# Minibinder mutants against a putative Activator of Hsp90 ATPase 1 family protein from Micrococcales

Target, the putative Activator of Hsp90 ATPase 1 family protein: MTETQVEQTEDAATVAVSRMIAAPPVHVWEVLVSPPGSEAILGRGATLGSKGQSWHSDEGSVGCVRSFHPVEQIRVSWHETPDAPRSVVEIDVVPDGTSTRVDLRHDRVSGDVSSDEARWNAALDRFADVVAR
Starting minibinder: SDEEEEEEEEAYLERLYRFLRQTFREYRAANNAEAREHIRRQFRLVYRLLKDYDGFSPRMRRLFRRLFEEMRRALAQ

Co-folded model of the target and the binder:
Amino acid sequence: MTETQVEQTEDAATVAVSRMIAAPPVHVWEVLVSPPGSEAILGRGATLGSKGQSWHSDEGSVGCVRSFHPVEQIRVSWHETPDAPRSVVEIDVVPDGTSTRVDLRHDRVSGDVSSDEARWNAALDRFADVVAR
Amino acid sequence: SDEEEEEEEEAYLERLYRFLRQTFREYRAANNAEAREHIRRQFRLVYRLLKDYDGFSPRMRRLFRRLFEEMRRALAQ
Repeated sequence: MTETQVEQTEDAATVAVSRMIAAPPVHVWEVLVSPPGSEAILGRGATLGSKGQSWHSDEGSVGCVRSFHPVEQIRVSWHETPDAPRSVVEIDVVPDGTSTRVDLRHDRVSGDVSSDEARWNAALDRFADVVAR
Repeated sequence: SDEEEEEEEEAYLERLYRFLRQTFREYRAANNAEAREHIRRQFRLVYRLLKDYDGFSPRMRRLFRRLFEEMRRALAQ
């Protein structure tokens, strides 16, 4: 599986989704760190800042930027609600010819990964729409 | 570990440097104004994204500073 893969053990689960976007990586990155792009992925109200900055969405999700590599990767901690267990979401911006592949990986300690796959596929679809604007 | 983080940071910056060098080569090879303007816009954006980036080693800071100076000079033409 190269675009969507779900791997699960008794104690941990990983969701990996991907989306091809017809735009150069620098532009995709610019959108990703802009409010429309970050809100498309993390939820309305969730703006990405620099490493160490926290964000919070209208839907209740919260997190903090754990790693920030311009044009290449962002990693955030993720809580679906403020009292939910911490997990990690990693977003990679990967050059692919004249286009860009955006890879999103969500690593949980435990939980239901089937709803995560739907969430993150929808998030990447919204993000692609923002890039196309 | 701190050593692993430093190695990952340096590797990231080396990958980015190679990518930007390739982009610069494409700018210089472009044979129409539209292509050059598109690439010029990308360089300005990258500069804005990286000017406050605090993960540079001294070596990578020098390499990127030289690259940006080369790009600035080429874009002024």

None of this has been tested at the bench: the structures and the effects on binding are all computed by a structure prediction model.

1. In the starting design, Y12 sits on helix 1 of the binder. It packs against the target's H69, P70 and E72, and its side chain hydrogen-bonds to the backbone of P70. Should Y12H be avoided? Yes, predicted binding drops by a wide margin, and the starting design remains the best design so far. The model finds no placement of this mutant that it trusts, so no new contacts can be read. Tyrosine's contacts may be missed, but the prediction doesn't show what replaces them.

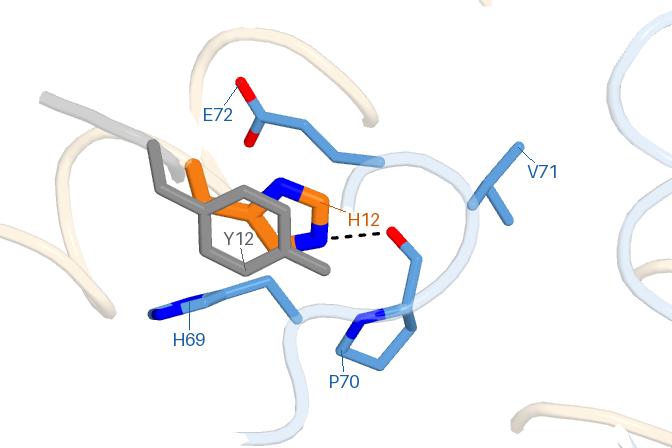
Close-up of Y12H, with the old side chain in gray, the new one in orange and the target's H69, P70, V71 and E72 in blue. Here and below, any dashes link polar atoms that lie close in one sampled model; some don't hold up in repeat predictions, and the text doesn't count them.

2. Three replacements now go into the starting design together. R15, on helix 1, forms a salt bridge with the target's E72. On helix 2, Q42 packs against P24 and V46 against V26. Good or bad for binding: R15H + Q42Y + V46A? Bad, with a large predicted loss, so none of the three is kept. Again the predicted placement is too uncertain to interpret. With three changes made at once, the result can't be pinned on any one of them.

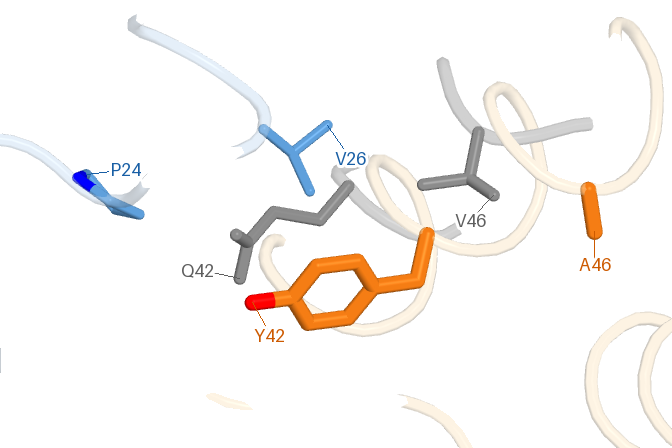
Close-up of Q42Y and V46A, laid onto the earlier design's pose, with the target's P24 and V26.

3. D2, near the start of helix 1, has no lasting contact with the target. F19, further along the same helix, packs on the target's V26. Sort D2P + F19Y into one of three bins: stronger binder, weaker binder, or no change. Stronger binder, says the prediction, and both replacements are carried forward. P2 still has no steady contact, while Y19 now rests against the target's P25 and P95. An aromatic ring suits prolines, which may help, but the mutant can't show how much of the gain belongs to D2P.

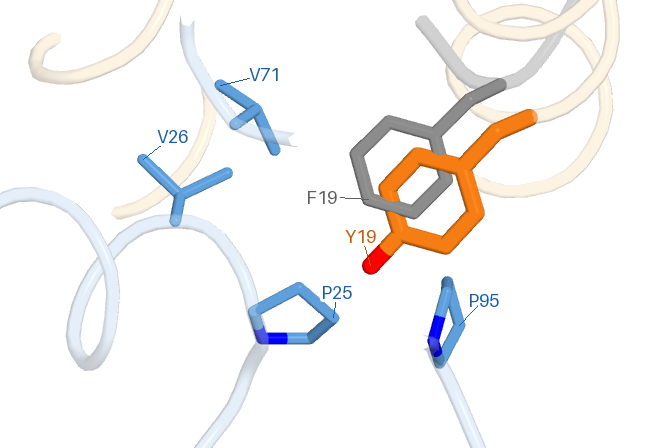
Close-up of F19Y with the target's P25, V26, V71 and P95.

4. L16, on helix 1, packs against V71 in a loop of the target. True or false: L16V would cost the binder some of its binding to the target. True, binding is predicted to weaken, and L16 stays. V16 loses the contact with V71 and only grazes the neighboring P70. Valine is smaller than leucine, so it probably fills this greasy spot less well.

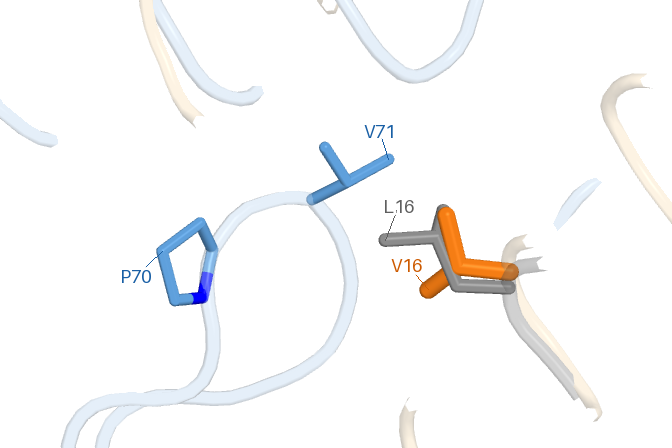
Close-up of L16V with the target's P70 and V71.

5. Y12 is still a tyrosine in the best design so far, packing on the target's H69, P70 and E72 and hydrogen-bonding to P70's backbone. The next replacement removes only its hydroxyl group. Is Y12F something I'd regret ordering, binding-wise? Probably; the predicted loss is large, and Y12 is retained. F12 packs on the same three target residues, but the hydrogen bond is gone. The likely inference is that a ring alone isn't enough here and that position 12 also needs a polar partner on the target.

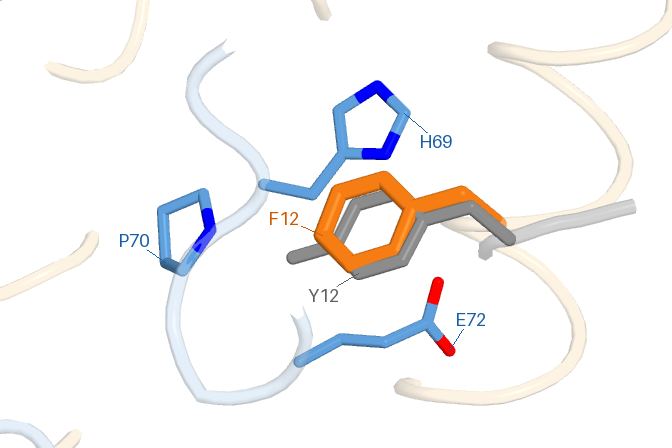
Close-up of Y12F with the target's H69, P70 and E72.

6. On helix 2, L45 packs against V26 and E30, both on a helix of the target. Should L45I be avoided? No, it is predicted to improve binding, and I45 joins the best design so far. The new side chain touches the same two target residues. Isoleucine is as greasy as leucine but differently shaped, and the listed contacts don't reveal why it does better.

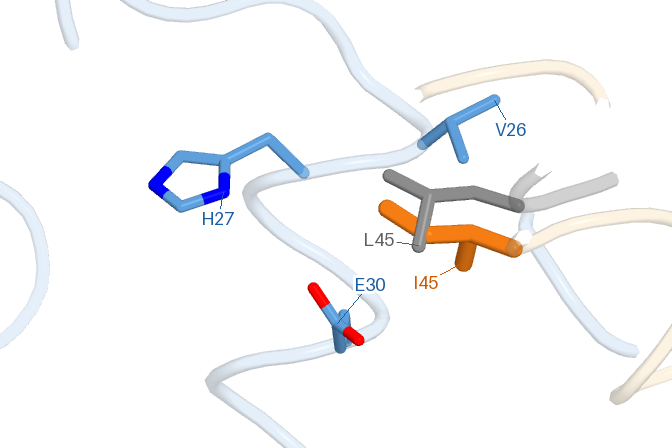
Close-up of L45I with the target's V26, H27 and E30.

7. H38, also on helix 2, packs on the target's P24. Good or bad for binding: H38E? Good, according to the prediction, and E38 is carried forward. It gives up P24 and hydrogen-bonds to the target's H27 instead, while the binder's R41 begins to pack on H27 as well. An acidic side chain is a reasonable partner for a histidine, which may account for the gain.

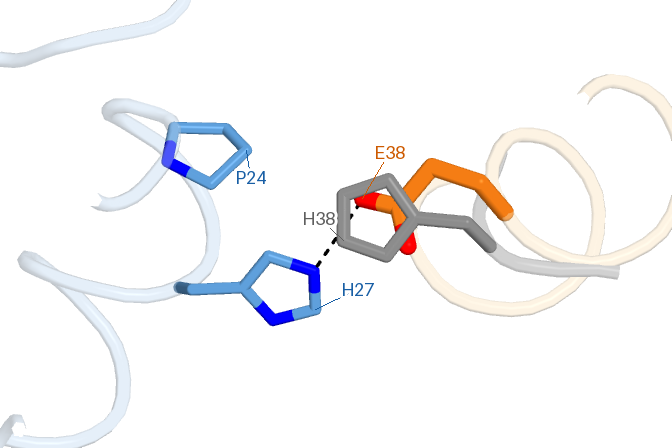
Close-up of H38E with the target's P24 and H27.

8. Q22 lies on helix 1 and makes no steady contact with the target. Sort Q22R into one of three bins: stronger binder, weaker binder, or no change. No change is predicted, and the best design so far keeps Q22. R22 finds no lasting partner on the target either. A side chain that touches nothing before or after the replacement probably has little influence on binding.

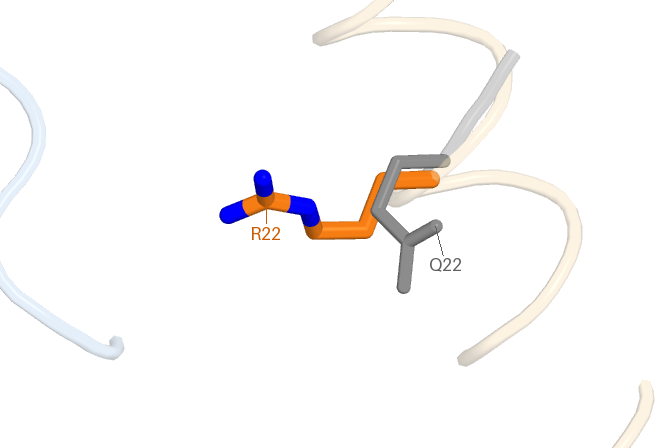
Close-up of Q22R, with no target residue close enough to be drawn.

9. Y12 comes up again, still packing on the target's H69, P70 and E72 and hydrogen-bonding to P70's backbone. This time its replacement is paired with one at G55, a loop residue with no steady target contact. True or false: Y12H + G55E would cost the binder some of its binding to the target. True, the prediction shows a loss, and neither change is kept. H12 packs on H69, E72 and Q73 and hydrogen-bonds to E72, and the binder's E9 now packs on H69. E55 touches nothing steadily. Contacts are exchanged rather than simply lost, so they don't explain the drop, and the two replacements can't be separated.

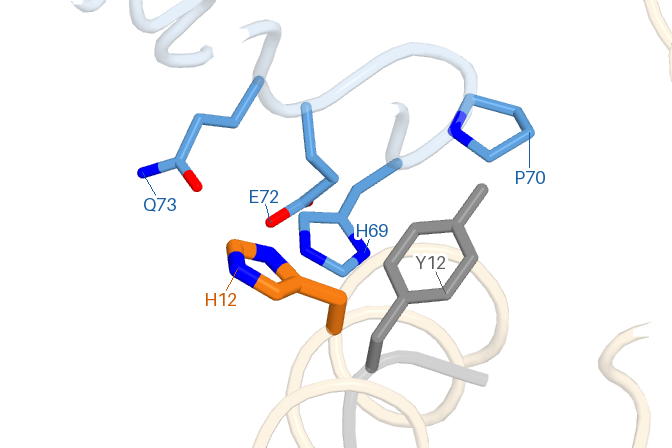
Close-up of Y12H with the target's H69, P70, E72 and Q73.

10. In the best design so far, L16 packs on the target's V71, R41 on H27, and Q42 on P24, V26 and H27. Is L16A + R41Q + Q42E something I'd regret ordering, binding-wise? Probably; predicted binding gets much worse, and all three are dropped. A16 and Q41 have no steady contact, and E42 only brushes V26. Y19 also loses P95, and E38 loses its hydrogen bond to H27. One new salt bridge, from the binder's E5 to the target's K51, evidently doesn't compensate. The loss of so much packing is a likely cause, though no single replacement can be blamed.

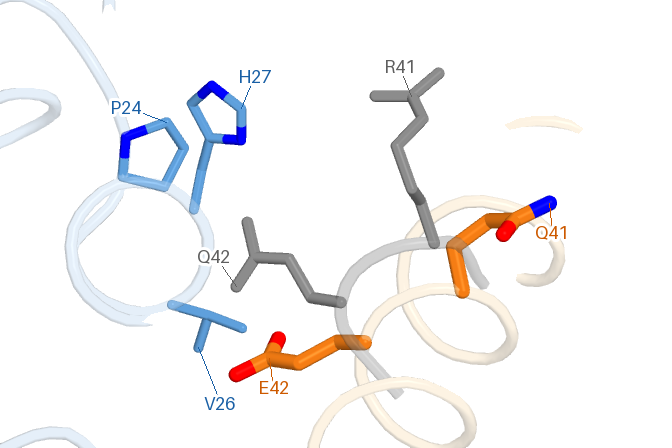
Close-up of Q42E and R41Q with the target's P24, V26 and H27.

11. E9, on helix 1, hydrogen-bonds to the target's H69. On helix 2, R41 packs on H27, and I45 on V26 and E30. Should E9M + R41Q + I45Q be avoided? Yes, a large loss is predicted, and the best design so far is unchanged. The model can't settle on a reliable placement, so the new contacts are unknown. Polar glutamine may be a poor match for V26, but that is only one of three changes.

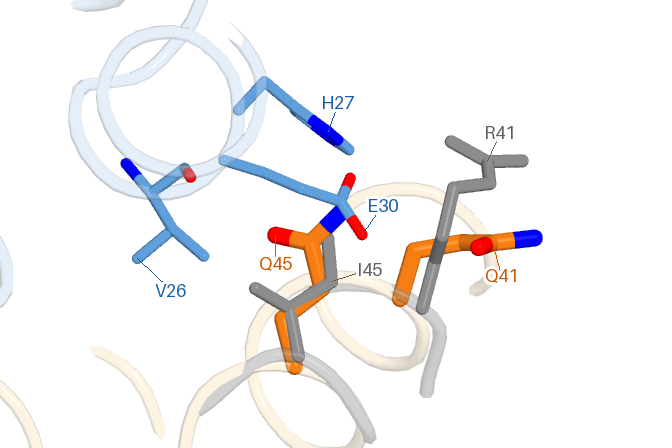
Close-up of I45Q and R41Q, laid onto the earlier design's pose, with the target's V26, H27 and E30.

12. The next mutant changes E9 alone, which still hydrogen-bonds to the target's H69. Good or bad for binding: E9L? Bad, by the model's estimate, and E9 stays. L9 makes only slight contact with H69. The binder's Y53 gains a hydrogen bond to the backbone of the target's F68, but this doesn't rescue the mutant. Leucine can't form the side-chain hydrogen bond that glutamate made, which is probably part of the loss.

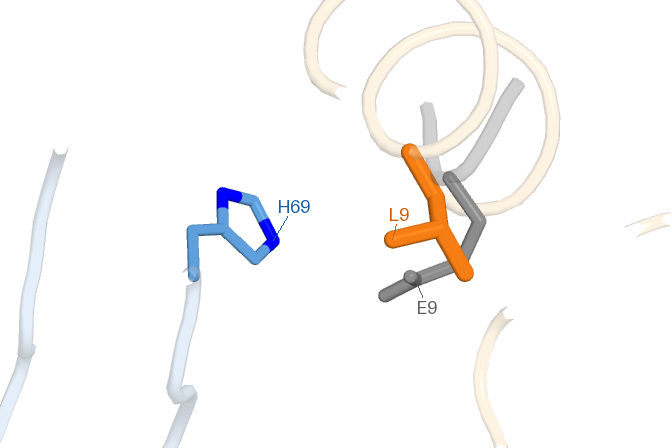
Close-up of E9L with the target's H69.

13. Here R15 forms its salt bridge with the target's E72, L16 packs on V71, and L50, on helix 2, packs on P70. Sort R15M + L16R + L50K into one of three bins: stronger binder, weaker binder, or no change. Weaker binder, and by a large predicted margin, so nothing is carried forward. The binder now sits differently on the target. M15 packs on V109, R16 pairs with E90 but lies close to the like-charged R105, and K50 has no steady contact. Putting charges where two leucines met greasy residues may have helped to undo the original arrangement, but the three changes can't be told apart.

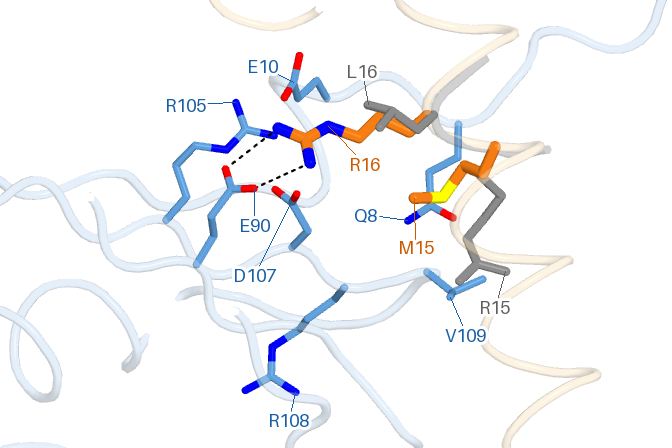
Close-up of L16R and R15M, the old binder laid onto the new pose, with the target's Q8, E10, E90, R105, D107, R108 and V109.

14. Both aromatic residues of helix 1 change in the next mutant. Y12 has its usual contacts with the target's H69, P70 and E72, including the hydrogen bond to P70's backbone, and Y19 packs on P25 and P95. True or false: Y12H + Y19F would cost the binder some of its binding to the target. True, and the predicted cost is large; both tyrosines remain. H12 packs on H69 and E72 and hydrogen-bonds to E72, while F19 keeps both prolines. These contacts don't account for so large a drop.

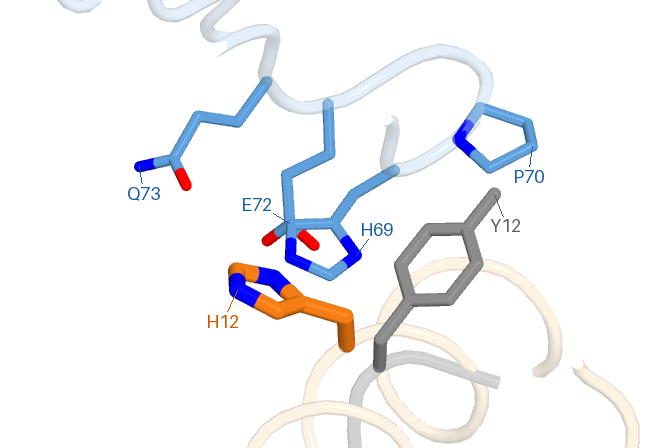
Close-up of Y12H with the target's H69, P70, E72 and Q73.

15. Y12H returns with two companions. Y12 packs on the target's H69, P70 and E72 and bonds to P70's backbone, V46 packs on V26, and R61, on helix 3, has no steady target contact. Is Y12H + V46A + R61L something I'd regret ordering, binding-wise? No, the prediction is improved binding, and all three are carried forward. H12 packs on H69, E72 and Q73 and hydrogen-bonds to E72. E8 and E9 now pack on H69, and I45 reaches H27. On the other side of the ledger, A46 barely meets V26, L61 touches nothing steadily, and E38 and R41 let go of H27. The contacts don't show which replacement matters, so the credit stays with the trio.

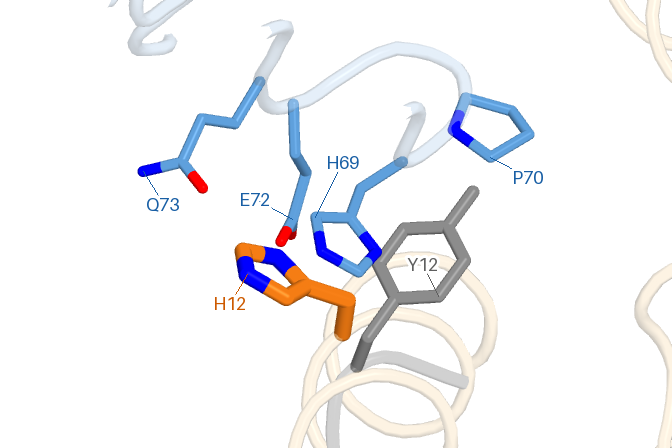
Close-up of Y12H with the target's H69, P70, E72 and Q73.

16. In the new best design so far, Y19 packs on the target's P25 and P95. Should Y19F be avoided? Not necessarily; it's predicted to be neutral, and Y19 is kept. F19 packs on the same two prolines. The aromatic ring probably does most of the work here, with the hydroxyl group adding little.

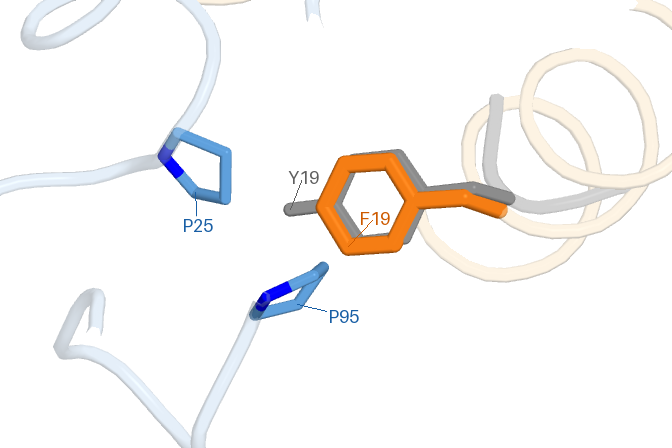
Close-up of Y19F with the target's P25 and P95.

17. E9 now packs on the target's H69 but no longer hydrogen-bonds to it. Good or bad for binding: E9T? Neither good nor bad, as far as the model can tell, and E9 remains. T9 makes only light contact with H69. With no hydrogen bond left to lose, this smaller polar side chain probably gives up little.

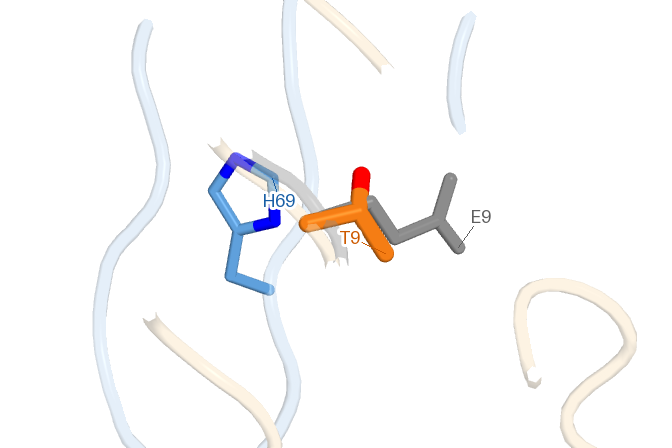
Close-up of E9T with the target's H69.

18. Two arginines change together. R15 packs on the target's E72 and forms a salt bridge with it, while R48, on helix 2, forms one with E30. Sort R15E + R48Q into one of three bins: stronger binder, weaker binder, or no change. No change is the prediction, so the best design so far stands. E15 still packs on E72, despite the like charges, and Q48 has no steady contact. The backbone of L16 gains a hydrogen bond to E72, which may offset part of the loss, but the contacts don't fully explain the result.

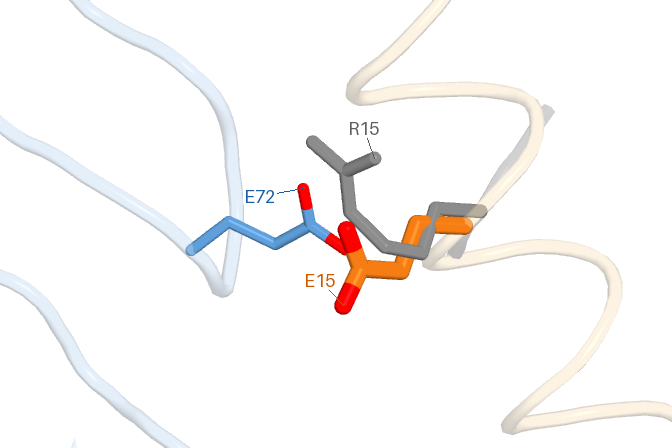
Close-up of R15E with the target's E72.

The overall best is the mutant from paragraph 15, which carries D2P, Y12H, F19Y, H38E, L45I, V46A and R61L. It is predicted to bind far better than the starting design.

Final minibinder: SPEEEEEEEEAHLERLYRYLRQTFREYRAANNAEAREEIRRQFRIAYRLLKDYDGFSPRMLRLFRRLFEEMRRALAQ

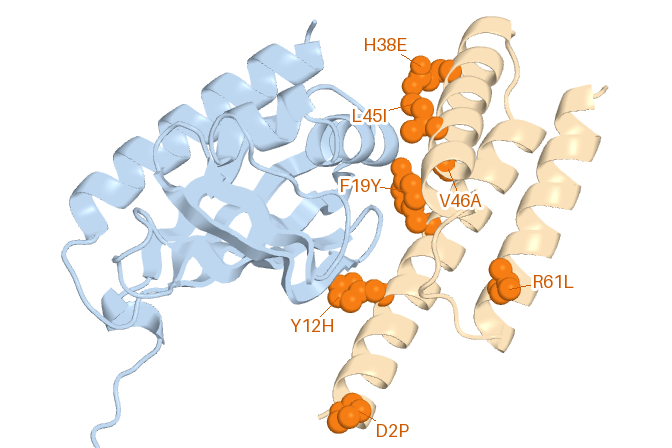
The whole final complex, with the target in pale blue, the binder in pale orange and the side chains that differ from the start as orange spheres.

What does this target want from a binder? The predictions favor greasy side chains facing its greasy patches. Position 16 should stay leucine to meet V71: valine alone is worse, and alanine and arginine appear only in mutants that fail badly. Position 45 favors isoleucine over leucine against V26. L49, L50 and Y53 complete this packing in the final design, though L49 and Y53 were never changed and L50 only within a failing trio. Position 19 calls for an aromatic ring against P25 and P95, and in the final design tyrosine and phenylalanine do equally well.

Around H69 and E72, the predictions favor polar side chains. Position 12 needs a ring that can also hydrogen-bond. Tyrosine works in the earlier designs, phenylalanine doesn't, and histidine does well only alongside V46A and R61L. Position 9 accepts glutamate or, in the final design, threonine, but leucine weakens binding. The salt bridges from R15 and R48 look sensible yet seem dispensable, since losing both changes little. E38 helps when introduced, although its bond to H27 is later lost without harming the overall result.

What the predictions advise against is shortening L16, stripping the polar group from position 12, or making E9 greasy. They also give no support to changing Q42 or R41, whose replacements were tried only in failing groups. Finally, a replacement can fare differently in a new background, as Y12H does, so each is best judged in the design that will carry it.